# Designing a nanobody against Major surface protein 3

The target is Major surface protein 3 from Burkholderiaceae.

Target sequence: MSQQPTPDEGRQSQLEQMEAAVGHLQDSVRSQSIAAGAAKGLAFSLVETLGALIGDPDLPEHARSGYEALRDKVNELMAAPERP

Starting nanobody, numbered sequentially rather than by an antibody scheme: EVQLVESGGRLVRTGGSLRLSCAASGSISSIDVMGWFRQAPGKEREVVALIAIATGATWHADFVKGRFTISRDNAKNTVYLQMNSLKPEDTAVYYCAAFDLPGFSDYWGQGTQVTVSS

A model of the two together, with the target as the first chain:
Amino acid sequence: MSQQPTPDEGRQSQLEQMEAAVGHLQDSVRSQSIAAGAAKGLAFSLVETLGALIGDPDLPEHARSGYEALRDKVNELMAAPERP
Amino acid sequence: EVQLVESGGRLVRTGGSLRLSCAASGSISSIDVMGWFRQAPGKEREVVALIAIATGATWHADFVKGRFTISRDNAKNTVYLQMNSLKPEDTAVYYCAAFDLPGFSDYWGQGTQVTVSS
Repeated sequence: MSQQPTPDEGRQSQLEQMEAAVGHLQDSVRSQSIAAGAAKGLAFSLVETLGALIGDPDLPEHARSGYEALRDKVNELMAAPERP
Repeated sequence: EVQLVESGGRLVRTGGSLRLSCAASGSISSIDVMGWFRQAPGKEREVVALIAIATGATWHADFVKGRFTISRDNAKNTVYLQMNSLKPEDTAVYYCAAFDLPGFSDYWGQGTQVTVSS
């Protein structure tokens, strides 16, 4: 069992994890290395997870702003025009 | 590992109804989203509906809104797709999918054939 980080360290690590996941999705979509259906499912999971994080009443404002920006990016990926 | 088993696909007439089921088993504790996709002959696989496991939030593609409804039975680790007002354009193999965000992984069933006759 690994040690639990302090709340601030946990929030920083979680923000970094979400940044990495969104970046990974974006790179996979741009390089066409992921099937569109898989991208849609993972994008939906990201949006729901980010929404839950944003809803934490103890969330510092910088973390909230970061999660909101990531959610906006994922929603833009989901709304992108169909490719020819 | 996650196993998904679809059932319920069959031949129905235009205007008919059908319910698909997908049972999930295995290492399912990390699954964040389940959903239904479909693939008609000569077409790409497309998303039909999604459900978030923790919250129950749903999403439906515009081409099925008002006709198809995704739902989930928490006690059975099973998701359903209720399909009403079926059209020949709905003819496809329907796939259940599950998505694990921490593992950045997707899982798929073998598919169940739905055929809607005129």

Every structure and binding effect described here is computed rather than measured.

## CDR3 and its neighbours

In the binder's CDR3 loop, Asp100 only grazes the target's Leu42. Which binds more strongly, Asp100→Leu or the starting design? The starting design is predicted to. The mutant has no reliable bound position, and the old residue's faint contact does not explain the loss.

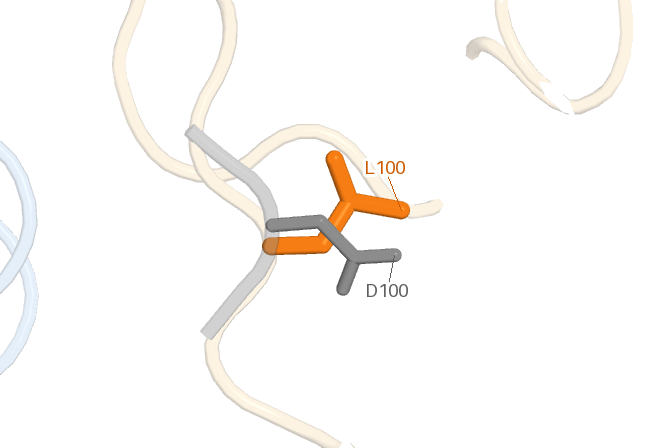
Asp100→Leu, with the old side chain gray and the new one orange; target residues, blue in close-ups, are too distant to appear here. Dashes in these pictures mark polar contacts in a single prediction; a bond that most other predictions lack is treated as absent in the text.

Leu101→Ile + Asp106→Gly changes a leucine lying against the target's Ser45, Leu46 and Thr49, and an aspartate resting on its Ala38. Keep, cut, or indifferent? Cut, because predicted binding worsens. No trustworthy complex emerges, and either the reshaped side chain at 101 or the missing one at 106 could be responsible.

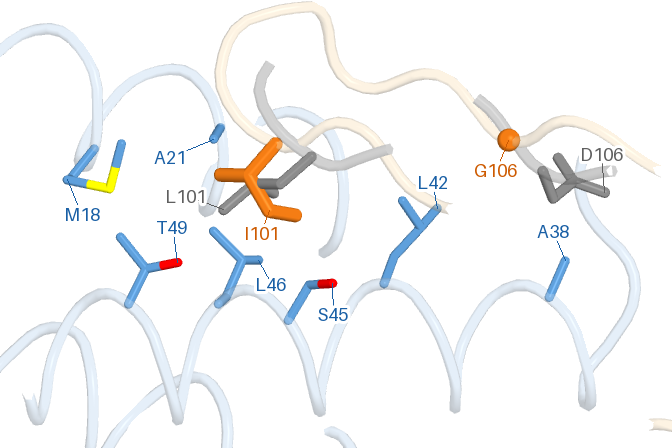
Leu101→Ile + Asp106→Gly, with target residues including Ala38, Ser45, Leu46 and Thr49.

The binder's Phe99 covers the target's Ala38, Gly41 and Leu42, sharing Ala38 with binder Asp106. Is Phe99→Ala + Asp106→Val worse at binding than the running best? Yes, it is predicted to be worse, and its placement is uncertain. A glycine leaves room on a helix for a flat ring, and alanine may be too small to fill it, though the valine could also contribute.

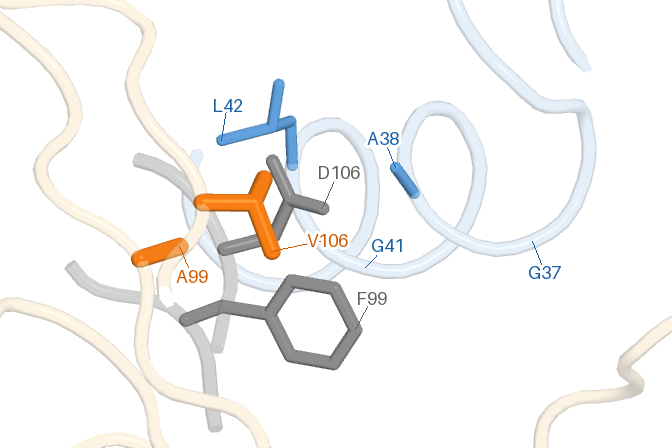
Phe99→Ala + Asp106→Val beside the target's Gly37, Ala38, Gly41 and Leu42.

Binder Asp32, in CDR1, brushes the target's Ser45, while binder Phe104 nestles against the target's His24, Leu25 and Leu42. Does Asp32→Glu + Phe104→Asn improve binding? No, computed binding gets worse. There is no dependable structure to inspect, but a small polar amide seems a poor partner for two leucines. The glutamate's share is unknown.

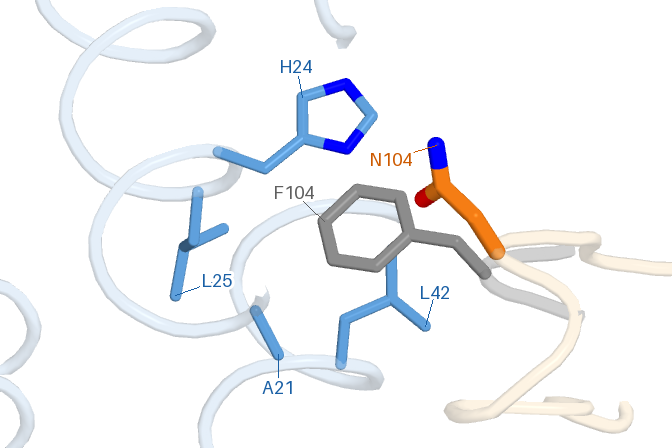
Phe104→Asn, laid onto the earlier design's pose, near the target's Ala21, His24, Leu25 and Leu42.

Phe99→Tyr + Asp100→Tyr alters the ring over the target's Ala38, Gly41 and Leu42, along with the aspartate at the edge of that leucine. Which binds more strongly, the mutant or the running best? The prediction favors the running best and leaves the mutant's position unresolved. An added hydroxyl at 99 or a bulky ring at 100 might crowd the loop.

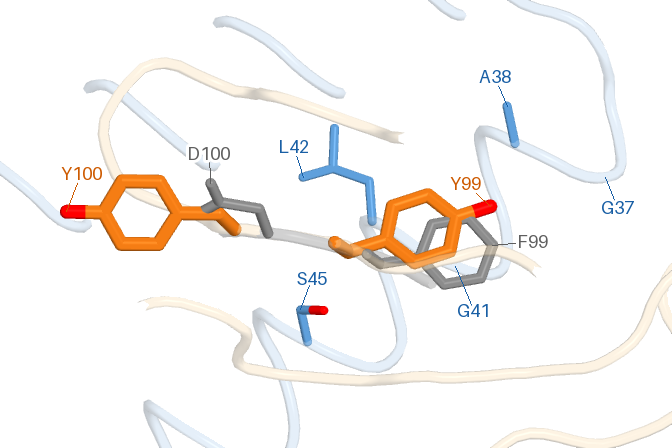
Phe99→Tyr + Asp100→Tyr, with the target's Gly37, Ala38, Gly41, Leu42 and Ser45.

What is the call on Phe104→Gln, which replaces only the ring touching the target's His24, Leu25 and Leu42? Cut it, as modelled binding weakens. The new contacts cannot be read with confidence, but this single mutation shows that position 104 matters. Glutamine probably cannot cover the target's leucines as a hydrophobic ring does.

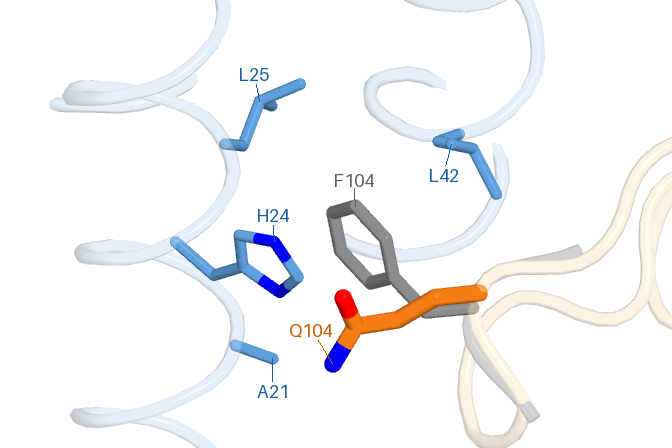
Phe104→Gln, overlaid on the earlier design's pose, with the target's Ala21, His24, Leu25 and Leu42.

In CDR2, the binder's Leu50 leans on the target's Phe44. Leu50→Gln + Phe104→Leu makes that residue polar and puts a smaller hydrophobe where the ring meets the target's leucines. Is it worse than the running best? Yes, by prediction, and no convincing bound arrangement appears. Leucine may be an inadequate substitute for the ring, or glutamine may suit the target's Phe44 poorly. The starting design remains the running best.

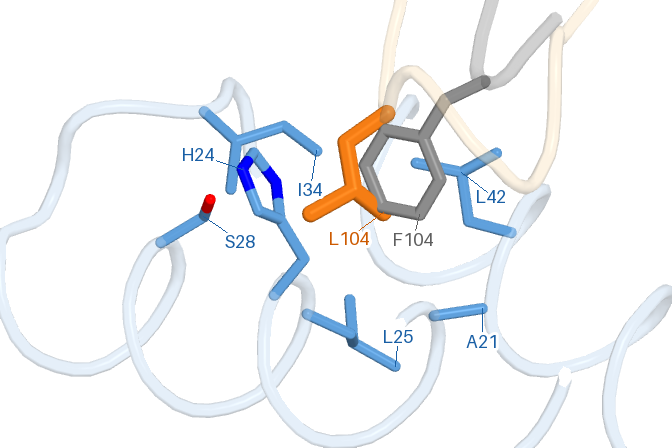
Phe104→Leu among target residues including His24, Leu25, Ser28, Ile34 and Leu42.

## Around the target's Phe44 and Ser45

The binder's Val33, in CDR1, sits against the target's Phe44 and Ser45. Does Val33→Ser improve binding? Yes, and the predicted gain is large, so this mutant becomes the running best.

Ser33 keeps the contact with the target's Phe44 and adds a hydrogen bond to its Ser45. Burying a hydroxyl is costly unless something replaces the water it gives up. Valine's side chain cannot do that and serine's can, which likely explains the gain.

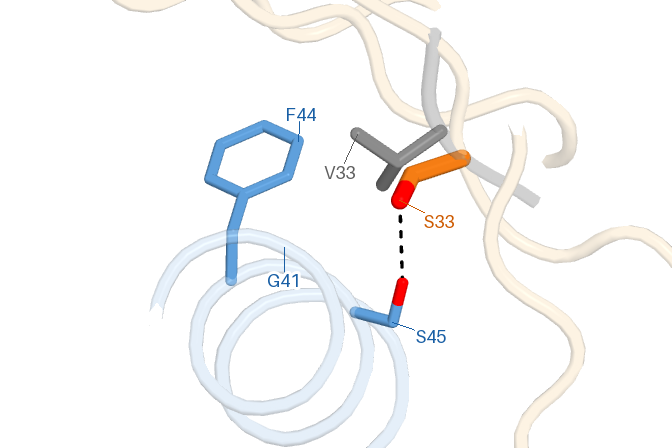
Val33→Ser next to the target's Gly41, Phe44 and Ser45.

In this design, binder Leu101 touches the target's Ser45 and Leu46. Which binds more strongly, Leu101→Met or the running best? Neither, as their predictions are about equal, so leucine stays. Methionine holds both contacts and also reaches the target's Met18. The cost of ordering a more flexible side chain may cancel that benefit.

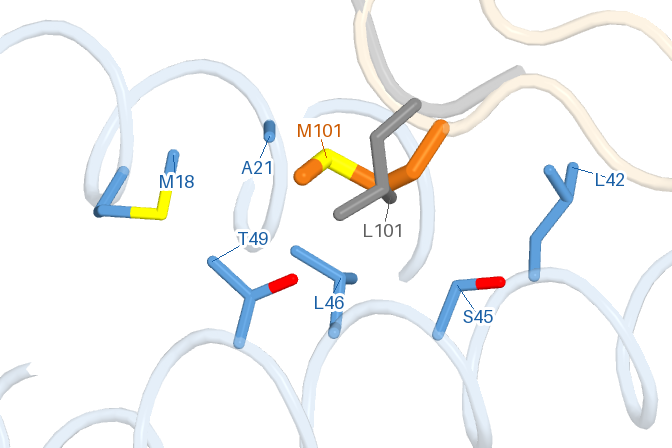
Leu101→Met, with target residues including Met18, Ser45 and Leu46.

Ser33→Val + Gly103→Ser replaces the serine bonded to the target's Ser45 and a CDR3 glycine with no lasting target contact. Keep, cut, or indifferent? Cut, since binding is expected to worsen.

Val33 touches the target's Phe44 and Ser45 without the hydrogen bond, and Ser103 finds no regular partner. Elsewhere, binder Trp59 picks up the target's Met78, and binder Ala52 loses the target's Phe44. The missing bond is the likeliest cause, given the earlier single mutation at 33, though Ser103 may play a part.

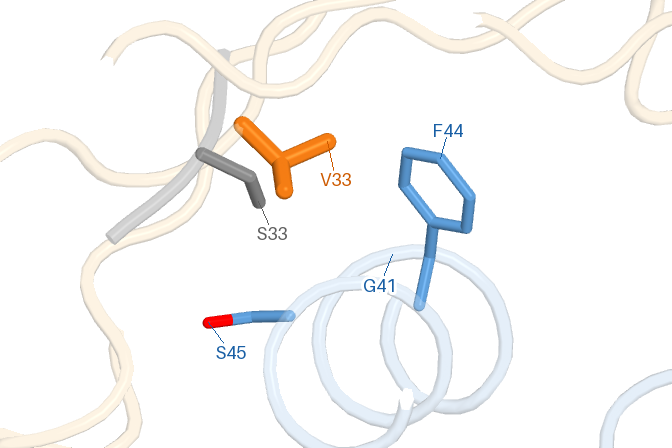
Ser33→Val beside the target's Gly41, Phe44 and Ser45.

Binder Leu50 still rests on the target's Phe44, and binder Phe104 now spans the target's His24, Leu25, Ser28, Ile34 and Leu42. Is Leu50→Thr + Phe104→Tyr worse than the running best? Yes, it is predicted to be far worse.

The nanobody docks differently. Thr50 hydrogen-bonds to the target's Ser45 and Gly41 backbone, and Tyr104 to the target's Asp27 and His24 backbone. These bonds apparently fail to repay the hydrophobic packing lost at both positions.

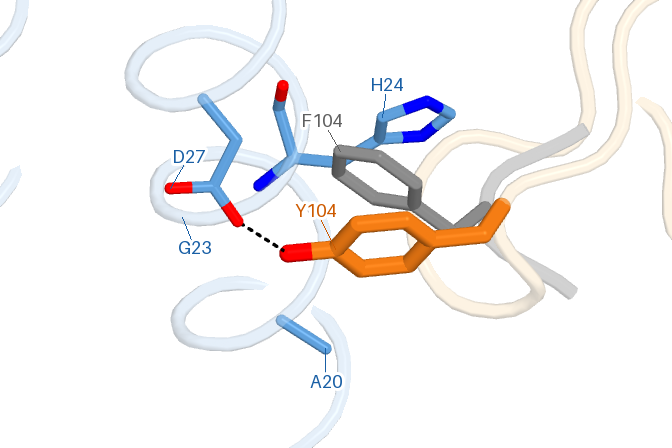
Phe104→Tyr, with the old binder laid onto the new pose, near the target's Ala20, Gly23, His24 and Asp27.

Thr55→Ile + Phe104→Gln changes a CDR2 threonine that skims the target's Glu48, plus the ring in the patch around its Leu25 and Leu42. Does the pair improve binding? No, computed binding falls sharply, with no clear docking position. Gln104 was already harmful alone, making it the main suspect, although Ile55 is not tested separately.

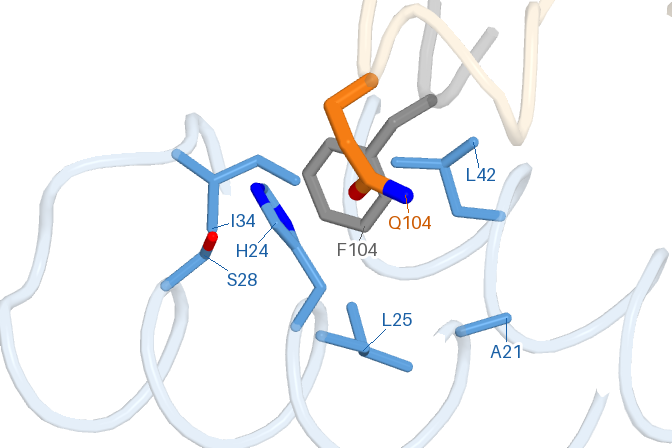
Phe104→Gln, with target residues including His24, Leu25, Ser28, Ile34 and Leu42.

## The loops along the target's Gly37 to Ala52 stretch

The binder's Ala52 contacts the target's Phe44 and Glu48, both of which binder Ala57 only just reaches. Which binds more strongly, Ala52→His + Ala57→Arg or the running best? The mutant is predicted to be stronger, and both mutations carry forward alongside Ser33.

His52 retains the alanine's contacts and hydrogen-bonds to the target's Thr49, while Arg57 lies against the target's Glu48 and forms a salt bridge with it. Longer polar side chains seem to satisfy groups that alanine cannot, but neither mutation can claim the gain alone.

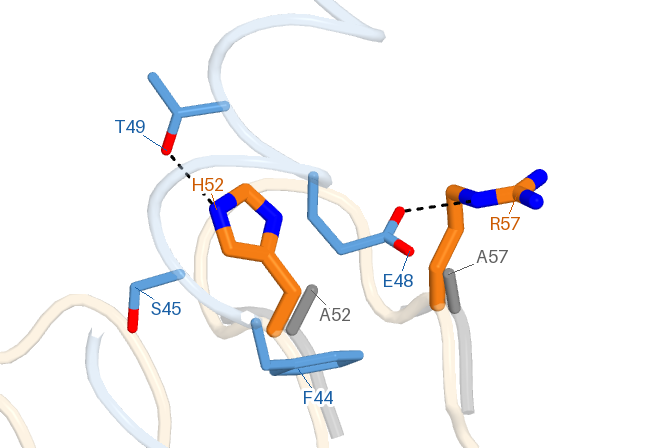
Ala52→His + Ala57→Arg facing the target's Phe44, Ser45, Glu48 and Thr49.

Phe99→Ser swaps the ring on the target's Ala38, Gly41 and Leu42 for a small polar side chain. Should it be kept or cut? Cut, because predicted binding drops steeply. Ser99 makes only glancing contact with the target's Gly41, Leu42 and Ser45, and binder Asp106 loses the target's Ala38.

Binder Leu50 gains the target's Lys40 and Gly41, and binder His52 bonds to the backbone of target Thr49. These additions seem unable to replace the surface the ring buried.

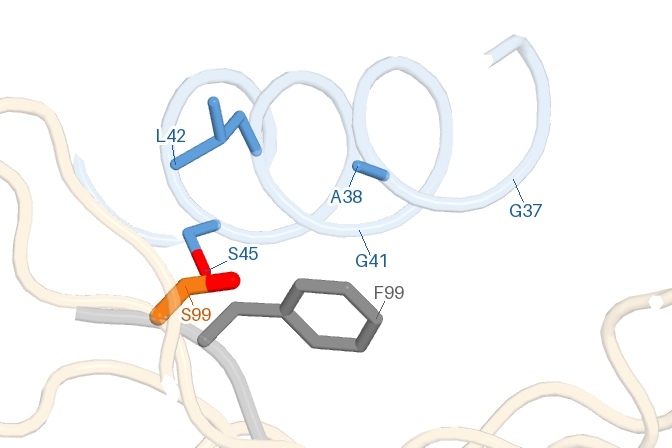
Phe99→Ser over the target's Gly37, Ala38, Gly41, Leu42 and Ser45.

Binder Ile53, in CDR2, has no consistent contact with the target. Is Ile53→Leu worse than the running best? No, the two are comparable in modelled binding, and isoleucine stays. Leucine does not engage the target either, so this conservative swap probably leaves the interface undisturbed.

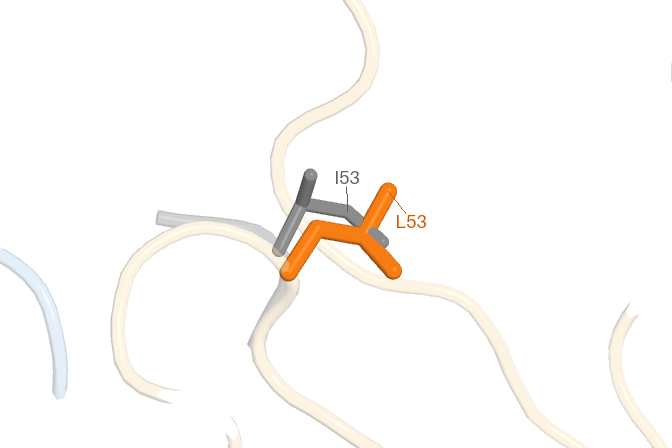
Ile53→Leu, with no target residue near enough to draw.

Binder Asp32 lightly touches the target's Ser45, as binder Thr55 does the target's own Ala52. Does Asp32→Asn + Thr55→Ser improve binding? No, it is predicted to weaken it. Asn32 presses against the target's Ser45 and hydrogen-bonds to it, while Ser55 keeps no stable target contact. These contacts do not readily explain the decline.

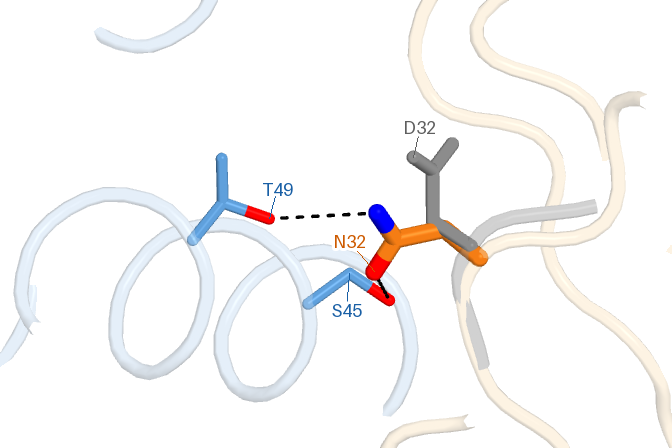
Asp32→Asn near the target's Ser45 and Thr49.

Leu101→Ile + Pro102→Gly changes the leucine on the target's Ser45 and Leu46, and a neighbouring proline with no persistent target contact. Which binds more strongly, the mutant or the running best? The mutant comes out ahead in predicted binding, so both mutations are kept.

The contacts offer no explanation: Ile101 touches the same residues, and Gly102 gains no partner. Glycine may let CDR3 relax in a way that rigid proline prevents. Ile101 also appeared in an earlier losing pair, so its effect alone remains unknown.

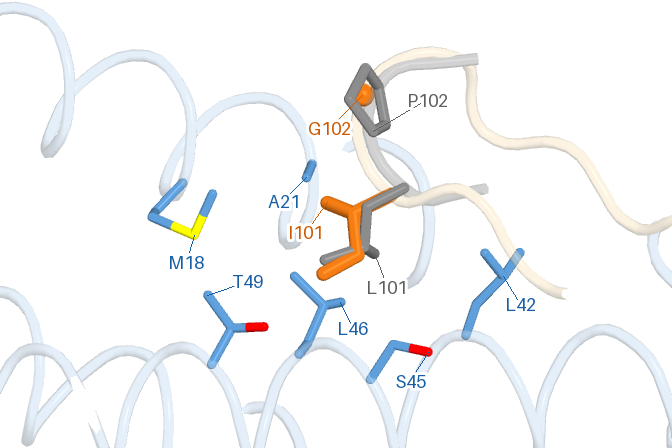
Leu101→Ile + Pro102→Gly, with target residues including Leu42, Ser45, Leu46 and Thr49.

Phe99→His puts a smaller, polar ring in place of the one covering the target's Ala38, Gly41 and Leu42. Keep, cut, or indifferent? Cut, as computed binding is much weaker.

Of those partners, His99 retains only Gly41, and binder Asp106 again loses the target's Ala38. Binder Leu50 and Ile101 reach the target's Gly41 and Met18, respectively, without rescuing the design. The site appears to need phenylalanine's size and hydrophobicity, beyond simply a flat ring.

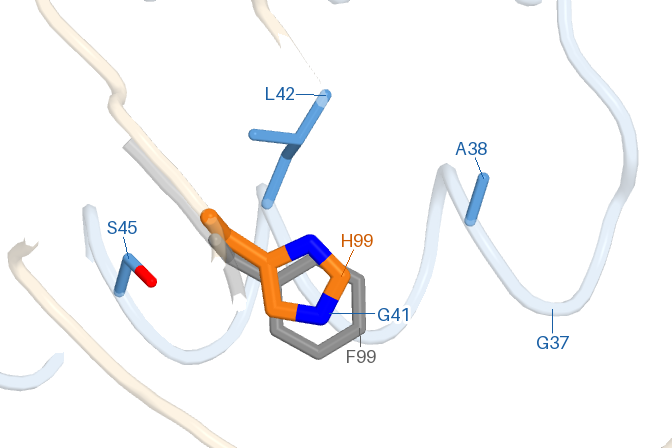
Phe99→His beside the target's Gly37, Ala38, Gly41, Leu42 and Ser45.

Leu50→Phe + Phe99→Ser adds a ring at the position touching the target's Phe44 and removes the one over its Ala38, Gly41 and Leu42. Is this mutant worse than the running best? Yes, by a wide predicted margin, and it cannot be placed reliably on the target. Ser99 was very damaging alone, and a ring at 50 does not appear to compensate.

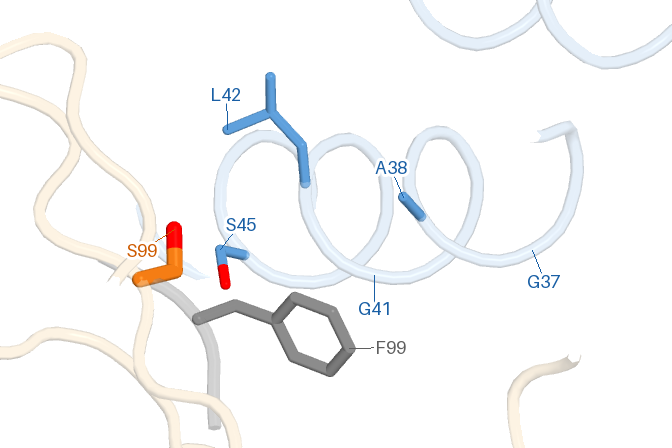
Phe99→Ser, with the target's Gly37, Ala38, Gly41, Leu42 and Ser45.

## The whole interface

The best design overall carries Val33→Ser + Ala52→His + Ala57→Arg + Leu101→Ile + Pro102→Gly. It is predicted to bind far better than the starting nanobody, and its interface is modelled with confidence.

Final sequence: EVQLVESGGRLVRTGGSLRLSCAASGSISSIDSMGWFRQAPGKEREVVALIHIATGRTWHADFVKGRFTISRDNAKNTVYLQMNSLKPEDTAVYYCAAFDIGGFSDYWGQGTQVTVSS

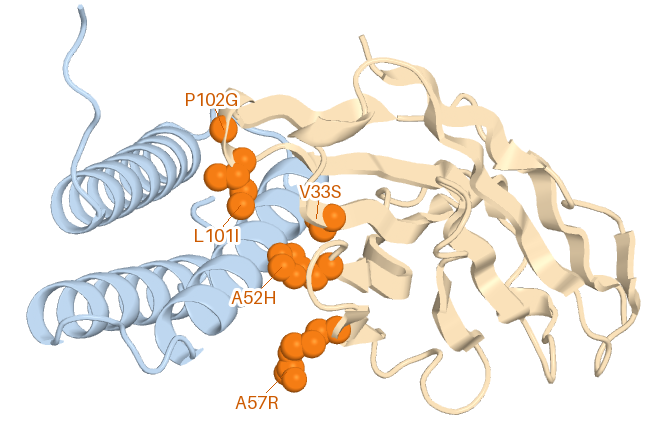
The final complex, with the target pale blue, the binder pale orange and the side chains that differ from the start as orange spheres.

The predictions favor two hydrophobic anchors in the binder's CDR3. Phe99 covers the target's Ala38, Gly41 and Leu42, and Phe104 sits among the target's His24, Leu25, Ser28, Ile34 and Leu42. Between them, binder position 101 accepts several hydrophobic side chains against the target's Ser45 and Leu46, with isoleucine favored when paired with Gly102.

Where the target is polar, the predictions favor matching partners. The clearest case is a small hydroxyl side chain at binder position 33, bonded to the target's Ser45. Binder His52 and Arg57 help as a pair, offering a hydrogen bond to the target's Thr49 and a positive charge to its Glu48.

Around these, binder Leu50 and Trp59 meet the target's Phe44, while binder Phe37, Val47 and Asp106 rest on the target's Gly37, Lys40 and Ala38, respectively. None of these five was mutated alone, so their individual importance is uncertain.

The predictions argue most strongly against smaller or more polar residues at binder positions 99 and 104, and against trading hydrophobic packing for extra hydrogen bonds. They favor adding well-placed polar contacts while both phenylalanines stay in place.